Student: The binder covers a patch of strands, loops and helices on a Roadblock/LC7 family protein from Myxococcota.

The target is: MFKEQIQKVVDALGNGYGGIIMGLDGIAVDSYVRDSGGFDINIVTMEFSFILTQVTKAAETLKIGGLEELVVKAEQLVLVMRMINEQYFLAVALPPDGNLGKCRFLMRLTAPKLLSELI

The starting minibinder, 65 residues long, is: NLIRLFIIPIKLARRIIINKKKGNKKLVKIFEKHLKEKSEEYSKKTGISPKTVIKIATSIAKLLS

This is the structural model for those sequences.
Amino acid sequence: MFKEQIQKVVDALGNGYGGIIMGLDGIAVDSYVRDSGGFDINIVTMEFSFILTQVTKAAETLKIGGLEELVVKAEQLVLVMRMINEQYFLAVALPPDGNLGKCRFLMRLTAPKLLSELI
Amino acid sequence: NLIRLFIIPIKLARRIIINKKKGNKKLVKIFEKHLKEKSEEYSKKTGISPKTVIKIATSIAKLLS
């Protein structure tokens, strides 16, 4: 169920590297790698989970509501992270020329489907 | 330092405890599998048996909950 939902998003992008469902504590639930692109998605996502936690705290302090999405767009990697609930998020890794818009759209549709399994 | 080495098994054990309390058997099973796999990895690095790795991680996770 988890891996299949991740795979649907990643494979639909054509050149997606992979995806992972992870807690804000950096612990993965499940993952799918289509092509590593030279990256370990677990390690990369775990590192950014700490940043995601800090952004979530800032949003709460500023009273702008719960964080929904964070995108890291770097020269060698794009990482899209979307909150599923207060504890878990979905992340997808793309090459720099990957279709970020399609990725964000598919993740927005997919994250709600994962919620009932993470309660 | 040994605590830093064990941080991932400790977090996995904490996830298991939390999800047992919530009654989410699917996540318990997933994290138990992950903890078993990680304990075997740590056993190779440390010489500590996988069962002892799990026991240490679970004991610390209980103290932190």

How do they meet?

Tutor: Two binder helices surround the target's Ile27 and Val29, and reach its Phe2 and Leu118. Polar contacts involve its Asp25, Gln87, Tyr88 and Glu117. All structures and outcomes here are computer predictions, not measurements.

Student: Each step mutates the current lead, initially this starting design. Does glutamine in place of the binder's His34 favour binding or disfavour it?

Tutor: Disfavours it, by prediction. This second-helix position trades packing on the target's Val29 for hydrogen bonds to the Ala28 and Val29 backbone. Meanwhile the binder's Arg15 shifts from the target's Gln87 and Tyr88 toward Ile27 and Ala28, which may be the cost.

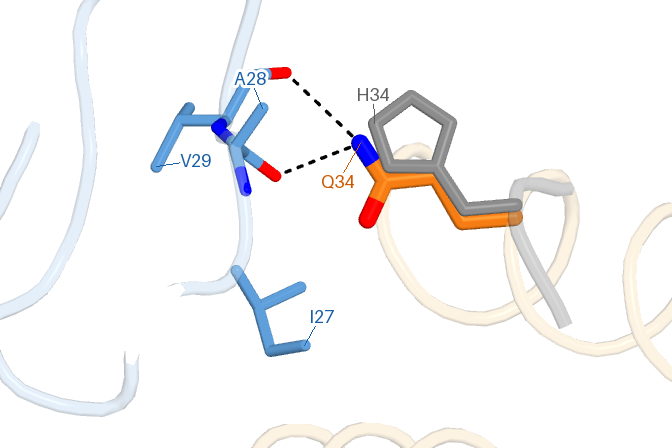
Glutamine in place of His34 near target Ala28 and Val29, with the old side chain gray, the new orange and target residues blue. The close-ups each come from a single predicted structure, whose polar contacts are dashed; the description keeps to bonds found in a majority of the models.

Student: With phenylalanine in place of the binder's Leu27, is binding tightened or loosened?

Tutor: Greatly loosened in the model, which finds no reliable placement. Leucine, on the second helix, nestles against the target's Phe2 and Leu118, where a rigid ring probably fits poorly.

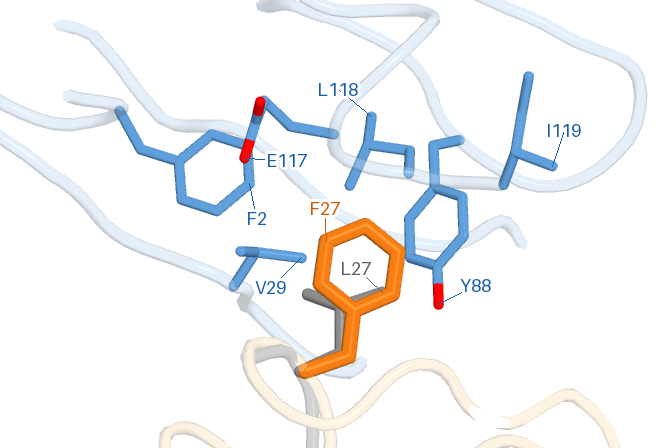
Phenylalanine in place of Leu27, overlaid on the earlier pose, near target Phe2 and Leu118.

Student: Briefly: glutamine in place of Lys11, serine in place of Asn24, aspartate in place of His34, and binding?

Tutor: Severely impaired, the prediction says, with the pose uncertain. In the lead, Lys11 hydrogen-bonds to the target's Asp25 backbone, the loop residue Asn24 to its Glu117 and Ile119 backbone, and His34 rests on its Val29. Shorter replacements may not reach, but none is singled out.

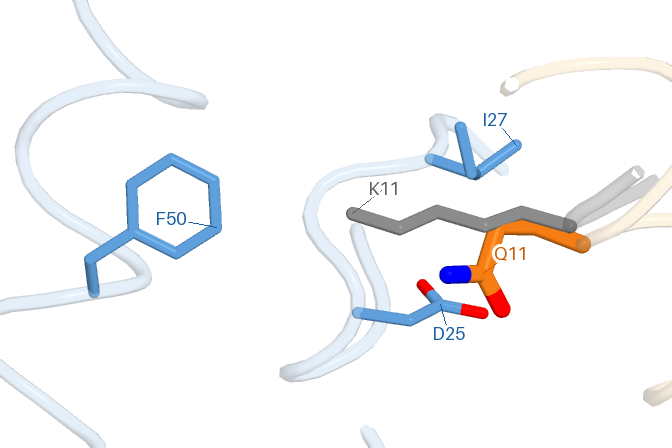
Glutamine in place of Lys11 near target Asp25 and Ile27.

Student: What happens to affinity with phenylalanine in place of Leu27 and tyrosine in place of Phe31?

Tutor: Predicted affinity falls sharply, and no dependable pose emerges. The binder's Phe31 normally covers the target's Ile27 and Val29. A hydroxyl might be unwelcome there, but the Leu27 mutation alone could explain this.

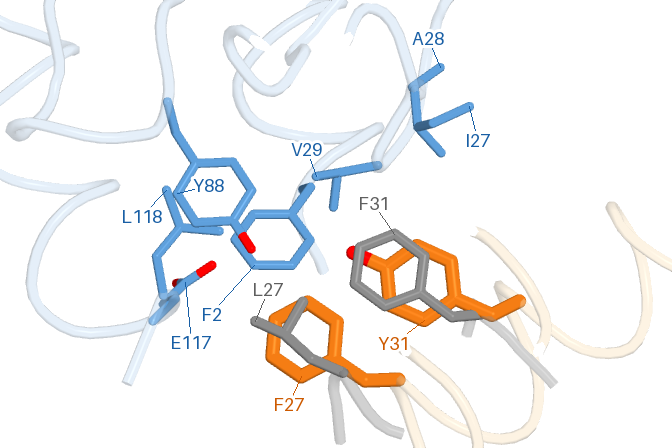
Phenylalanine in place of Leu27 and tyrosine in place of Phe31, near target Phe2, Ile27 and Val29.

Student: What does glutamine in place of Arg15 do to the strength of the complex?

Tutor: Strengthens it in the model, making this the current lead. Arginine, on the first helix, forms a salt bridge with the target's Asp25 and hydrogen bonds with Gln87 and Tyr88. Glutamine hydrogen-bonds to Asp25 and Tyr88, while the binder's Ile8 gains packing on the target's Met46. The smaller side chain may let the helix settle better.

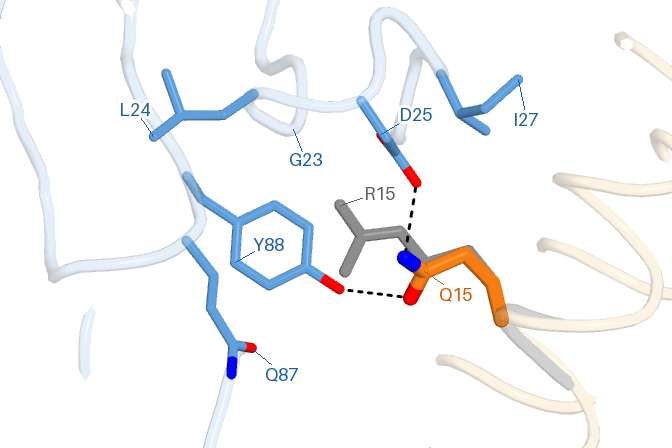
Glutamine in place of Arg15 near target Asp25, Gln87 and Tyr88.

Student: Does isoleucine in place of Lys26 weaken the interaction?

Tutor: No, the computed interaction is essentially unaffected, and the lead stays. The salt bridge to the target's Glu117 disappears, and isoleucine only grazes its Phe2. That charge pair seems dispensable.

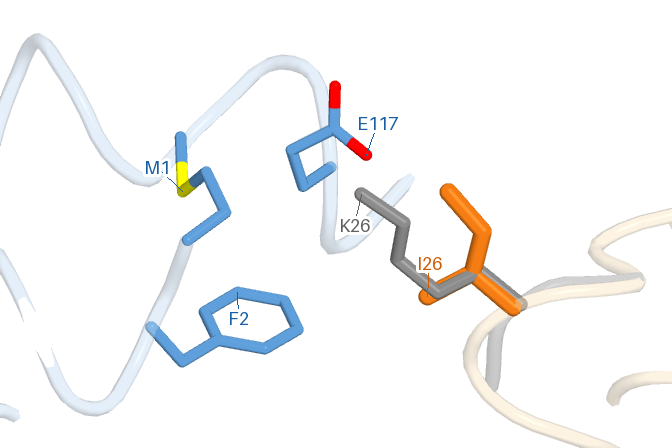
Isoleucine in place of Lys26 near target Phe2 and Glu117.

Student: Does glutamine in place of Ile30 favour binding or disfavour it?

Tutor: Strongly disfavours it, by prediction. Isoleucine lies against the target's Phe2 and Val29. Glutamine keeps Val29 contact and hydrogen-bonds to that backbone and the target's Asp30, but loses Phe2, and the binder's Ile8 leaves Met46. Polar bonds apparently cannot replace this hydrophobic packing.

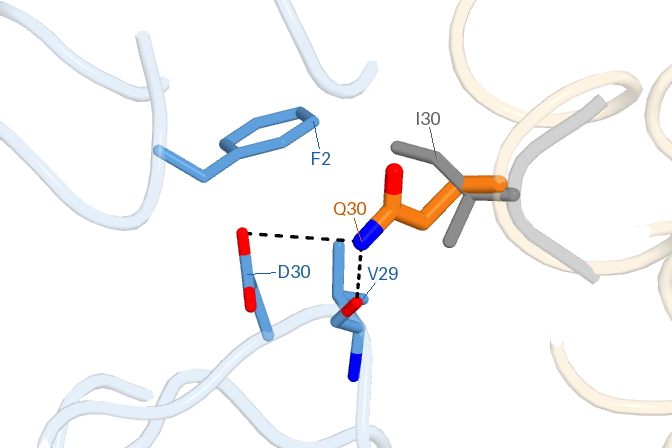
Glutamine in place of Ile30 near target Phe2, Val29 and Asp30.

Student: With alanine in place of Ile8 and glutamate in place of Phe31, is binding tightened or loosened?

Tutor: Much looser in the model, with no trustworthy pose. Both original residues cover the target's Ile27. Shrinking one and charging the other plausibly spoils that hydrophobic seal.

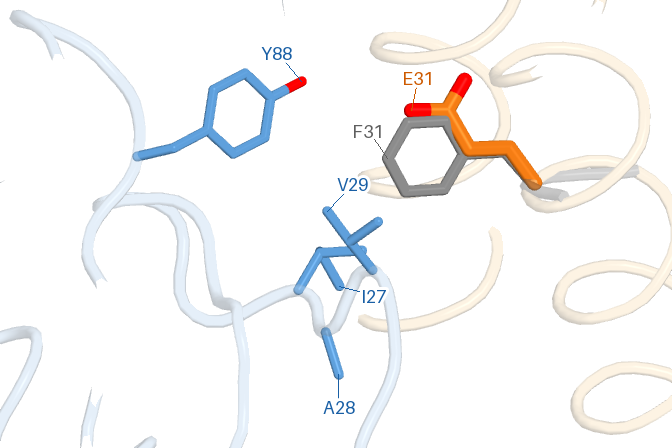
Glutamate in place of Phe31, overlaid on the earlier pose, near target Ile27 and Val29.

Student: Briefly: methionine in place of Phe31 and binding?

Tutor: Badly impairs predicted binding, leaving the placement unresolved. Methionine is hydrophobic too, so the target's Ile27 and Val29 seem to need the ring's broad, rigid shape.

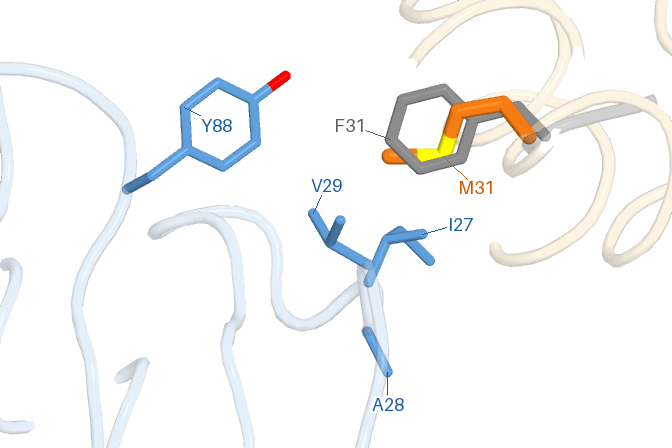
Methionine in place of Phe31 near target Ile27 and Val29.

Student: What happens to affinity with tyrosine in place of Lys11, phenylalanine in place of Leu12 and phenylalanine in place of Leu27?

Tutor: Expected affinity drops steeply, without a credible pose. Rings at 11 and 12 could crowd the target's Ile27, which both original residues touch, but the Leu27 mutation is already damaging alone.

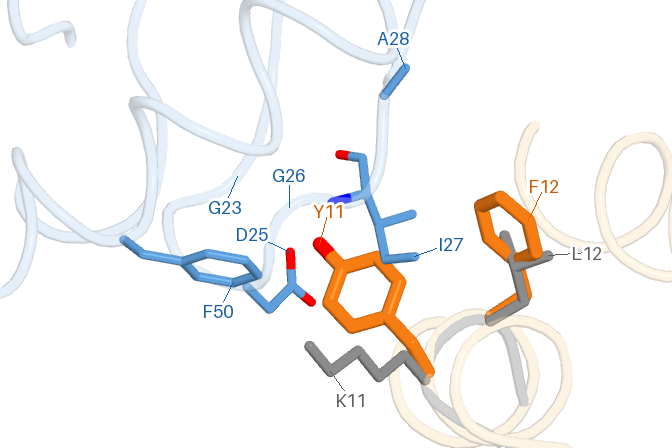
Tyrosine in place of Lys11 and phenylalanine in place of Leu12, overlaid on the earlier pose, near target Asp25 and Ile27.

Student: What do arginine in place of Ile30 and tryptophan in place of His34 do to the complex?

Tutor: Weaken it greatly in the model, which settles on no pose. Arginine brings charge to the target's Phe2 and Val29, and tryptophan adds bulk where histidine only brushes Ala28 and Val29. Either could be responsible.

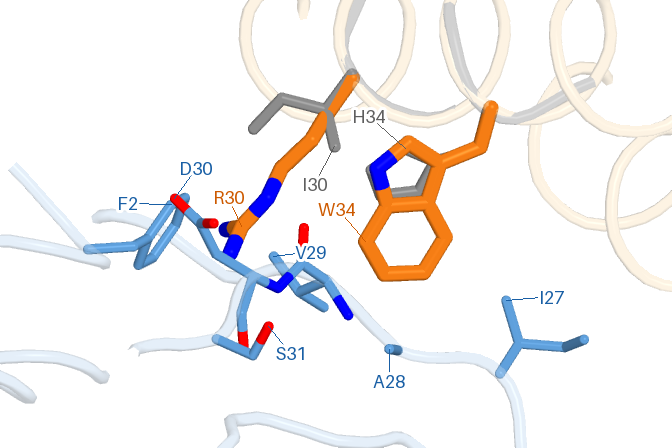
Arginine in place of Ile30 and tryptophan in place of His34, overlaid on the earlier pose, near target Phe2 and Val29.

Student: Does tyrosine in place of Asn19 weaken the interaction?

Tutor: Yes, it is predicted to. Asparagine, on the first helix, hardly meets the target's Tyr88, whereas tyrosine packs against it and hydrogen-bonds to it. Those added contacts do not explain the decline.

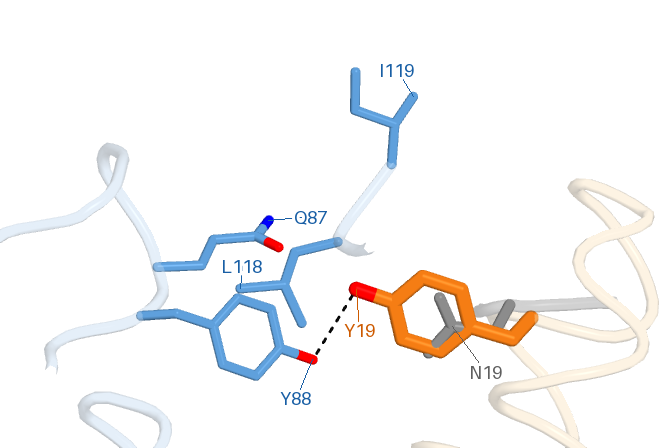
Tyrosine in place of Asn19 near target Gln87 and Tyr88.

Student: Do isoleucine in place of Pro9 and isoleucine in place of Leu12 favour binding or disfavour it?

Tutor: They favour it, by prediction, and join the current lead. Position 9 makes no lasting target contact, position 12 still touches the target's Ile27, and the binder's Arg4 gains a salt bridge to the target's Glu47. Removing proline may steady the first helix, though neither mutation is tested alone.

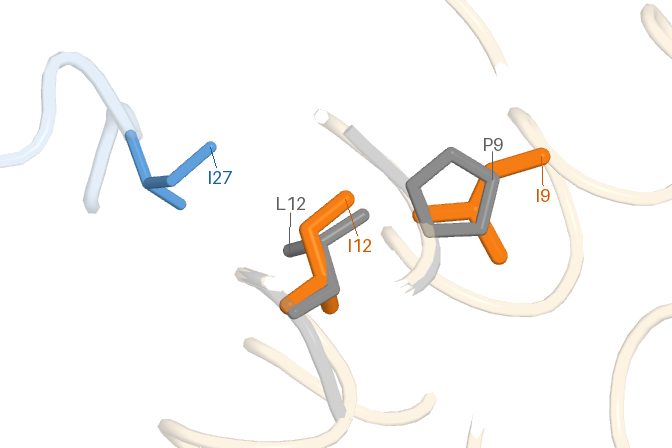
Isoleucine in place of both Leu12 and Pro9, with target Ile27.

Student: With methionine in place of Ile18, is binding tightened or loosened?

Tutor: Seemingly neither in the model, so the lead stays. Isoleucine has no stable target contact, and methionine just skims the target's Gln87. Small gains elsewhere, at the target's Tyr88 and Val29, make no evident difference.

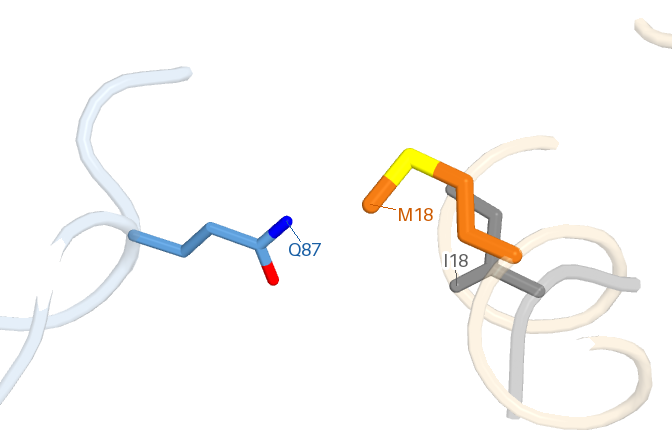
Methionine in place of Ile18 near target Gln87.

Student: Briefly: phenylalanine in place of Asn24, lysine in place of Phe31, phenylalanine in place of His34, and binding?

Tutor: Heavily impaired, by prediction, with no convincing pose. Phenylalanine side chains cannot make the hydrogen bonds that Asn24 and, in this lead, His34 offer the target's backbone. Lysine also brings charge to the target's Ile27 and Val29. The blame cannot be divided.

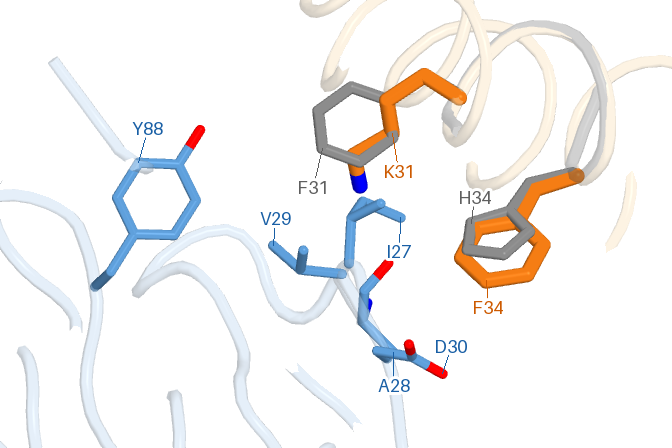
Lysine in place of Phe31 and phenylalanine in place of His34, overlaid on the earlier pose, near target Ile27, Ala28 and Val29.

Student: What happens to affinity with aspartate in place of Asn1, asparagine in place of His34 and threonine in place of Ser39?

Tutor: Computed affinity falls. Positions 1 and 39 have no lasting target contact before or after. Asparagine keeps the hydrogen bond to the target's Ala28 backbone but loses the one to Val29, a possible but unproven cause.

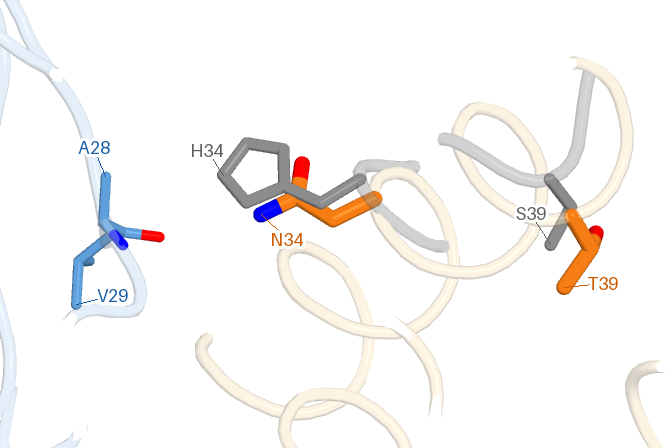
Asparagine in place of His34 and threonine in place of Ser39, with target Ala28 and Val29.

Student: What do methionine in place of Ile18, serine in place of Asn19 and glutamine in place of His34 do to the complex?

Tutor: Strengthen it in the model, and all three enter the current lead. Methionine skims the target's Gln87, serine withdraws from Tyr88, and glutamine bonds only to the Ala28 backbone, so losing the Val29 bond need not be costly. The binder's Gln15 gains packing on the target's Ile27 and Tyr88, and its Leu27 on Val29. Alone, Met18 is neutral and Gln34 unfavourable in the starting design, so context probably matters.

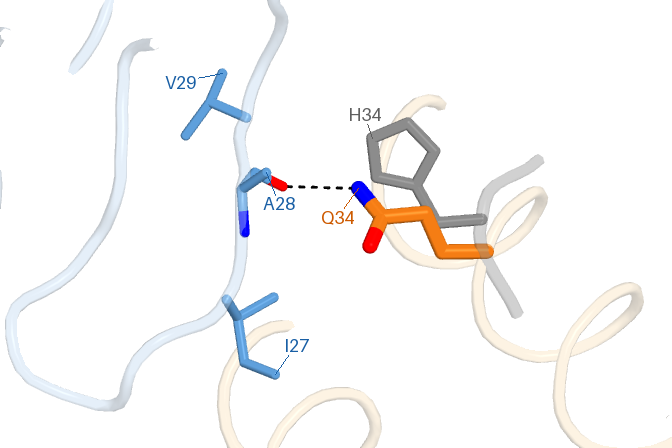
Glutamine in place of His34 near target Ile27, Ala28 and Val29.

Student: Do asparagine in place of Arg4, valine in place of Lys26 and glutamate in place of Leu27 weaken the interaction?

Tutor: Yes, drastically in the prediction, leaving no reliable pose. The mutations remove the partners of the target's Glu47 and Glu117 and bring charge to its Phe2, Val29 and Leu118. Burying glutamate is a likely culprit, though it is not isolated.

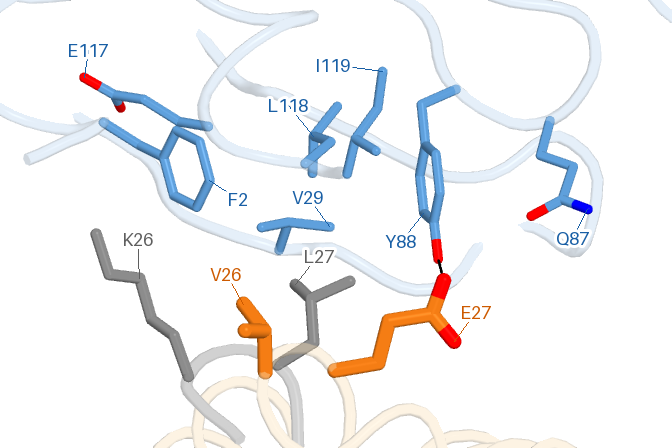
Glutamate in place of Leu27 and valine in place of Lys26, near target Phe2, Glu117 and Leu118.

Student: Which design is best overall?

Tutor: The one carrying Ile9, Ile12, Gln15, Met18, Ser19 and Gln34. It is predicted to bind far better than the start, with a confidently modelled interface.

Its sequence is: NLIRLFIIIIKIARQIIMSKKKGNKKLVKIFEKQLKEKSEEYSKKTGISPKTVIKIATSIAKLLS

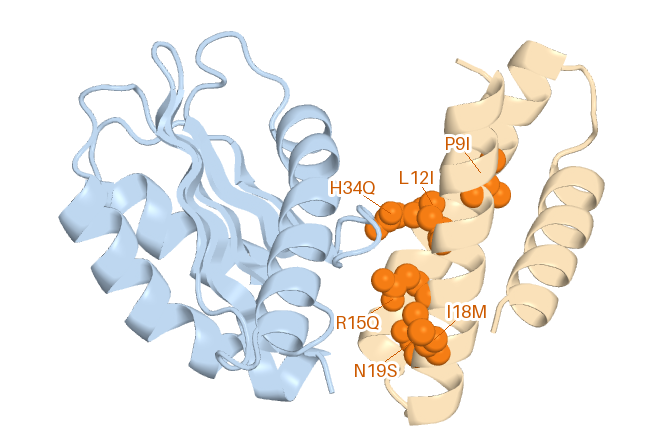
The final complex, with the target pale blue, the binder pale orange and side chains changed from the start as orange spheres.

Student: What does this target want from a binder?

Tutor: The predictions favour closely fitted hydrophobic side chains over the target's Phe2, Ile27, Val29 and Leu118: leucine at binder position 27, isoleucine at 30 and phenylalanine at 31, supported by isoleucine at 12. Around them, glutamine suits 15 better than arginine, bonding to the target's Asp25 and Tyr88. The binder's Lys11, Asn24 and Gln34 hydrogen-bond to target backbone, and its Arg4 pairs with Glu47, though their individual worth is unsettled. A first helix without Pro9 may also help. Avoid a ring at 27, tyrosine at 19, losing the ring at 31, and polar or charged side chains in the hydrophobic centre.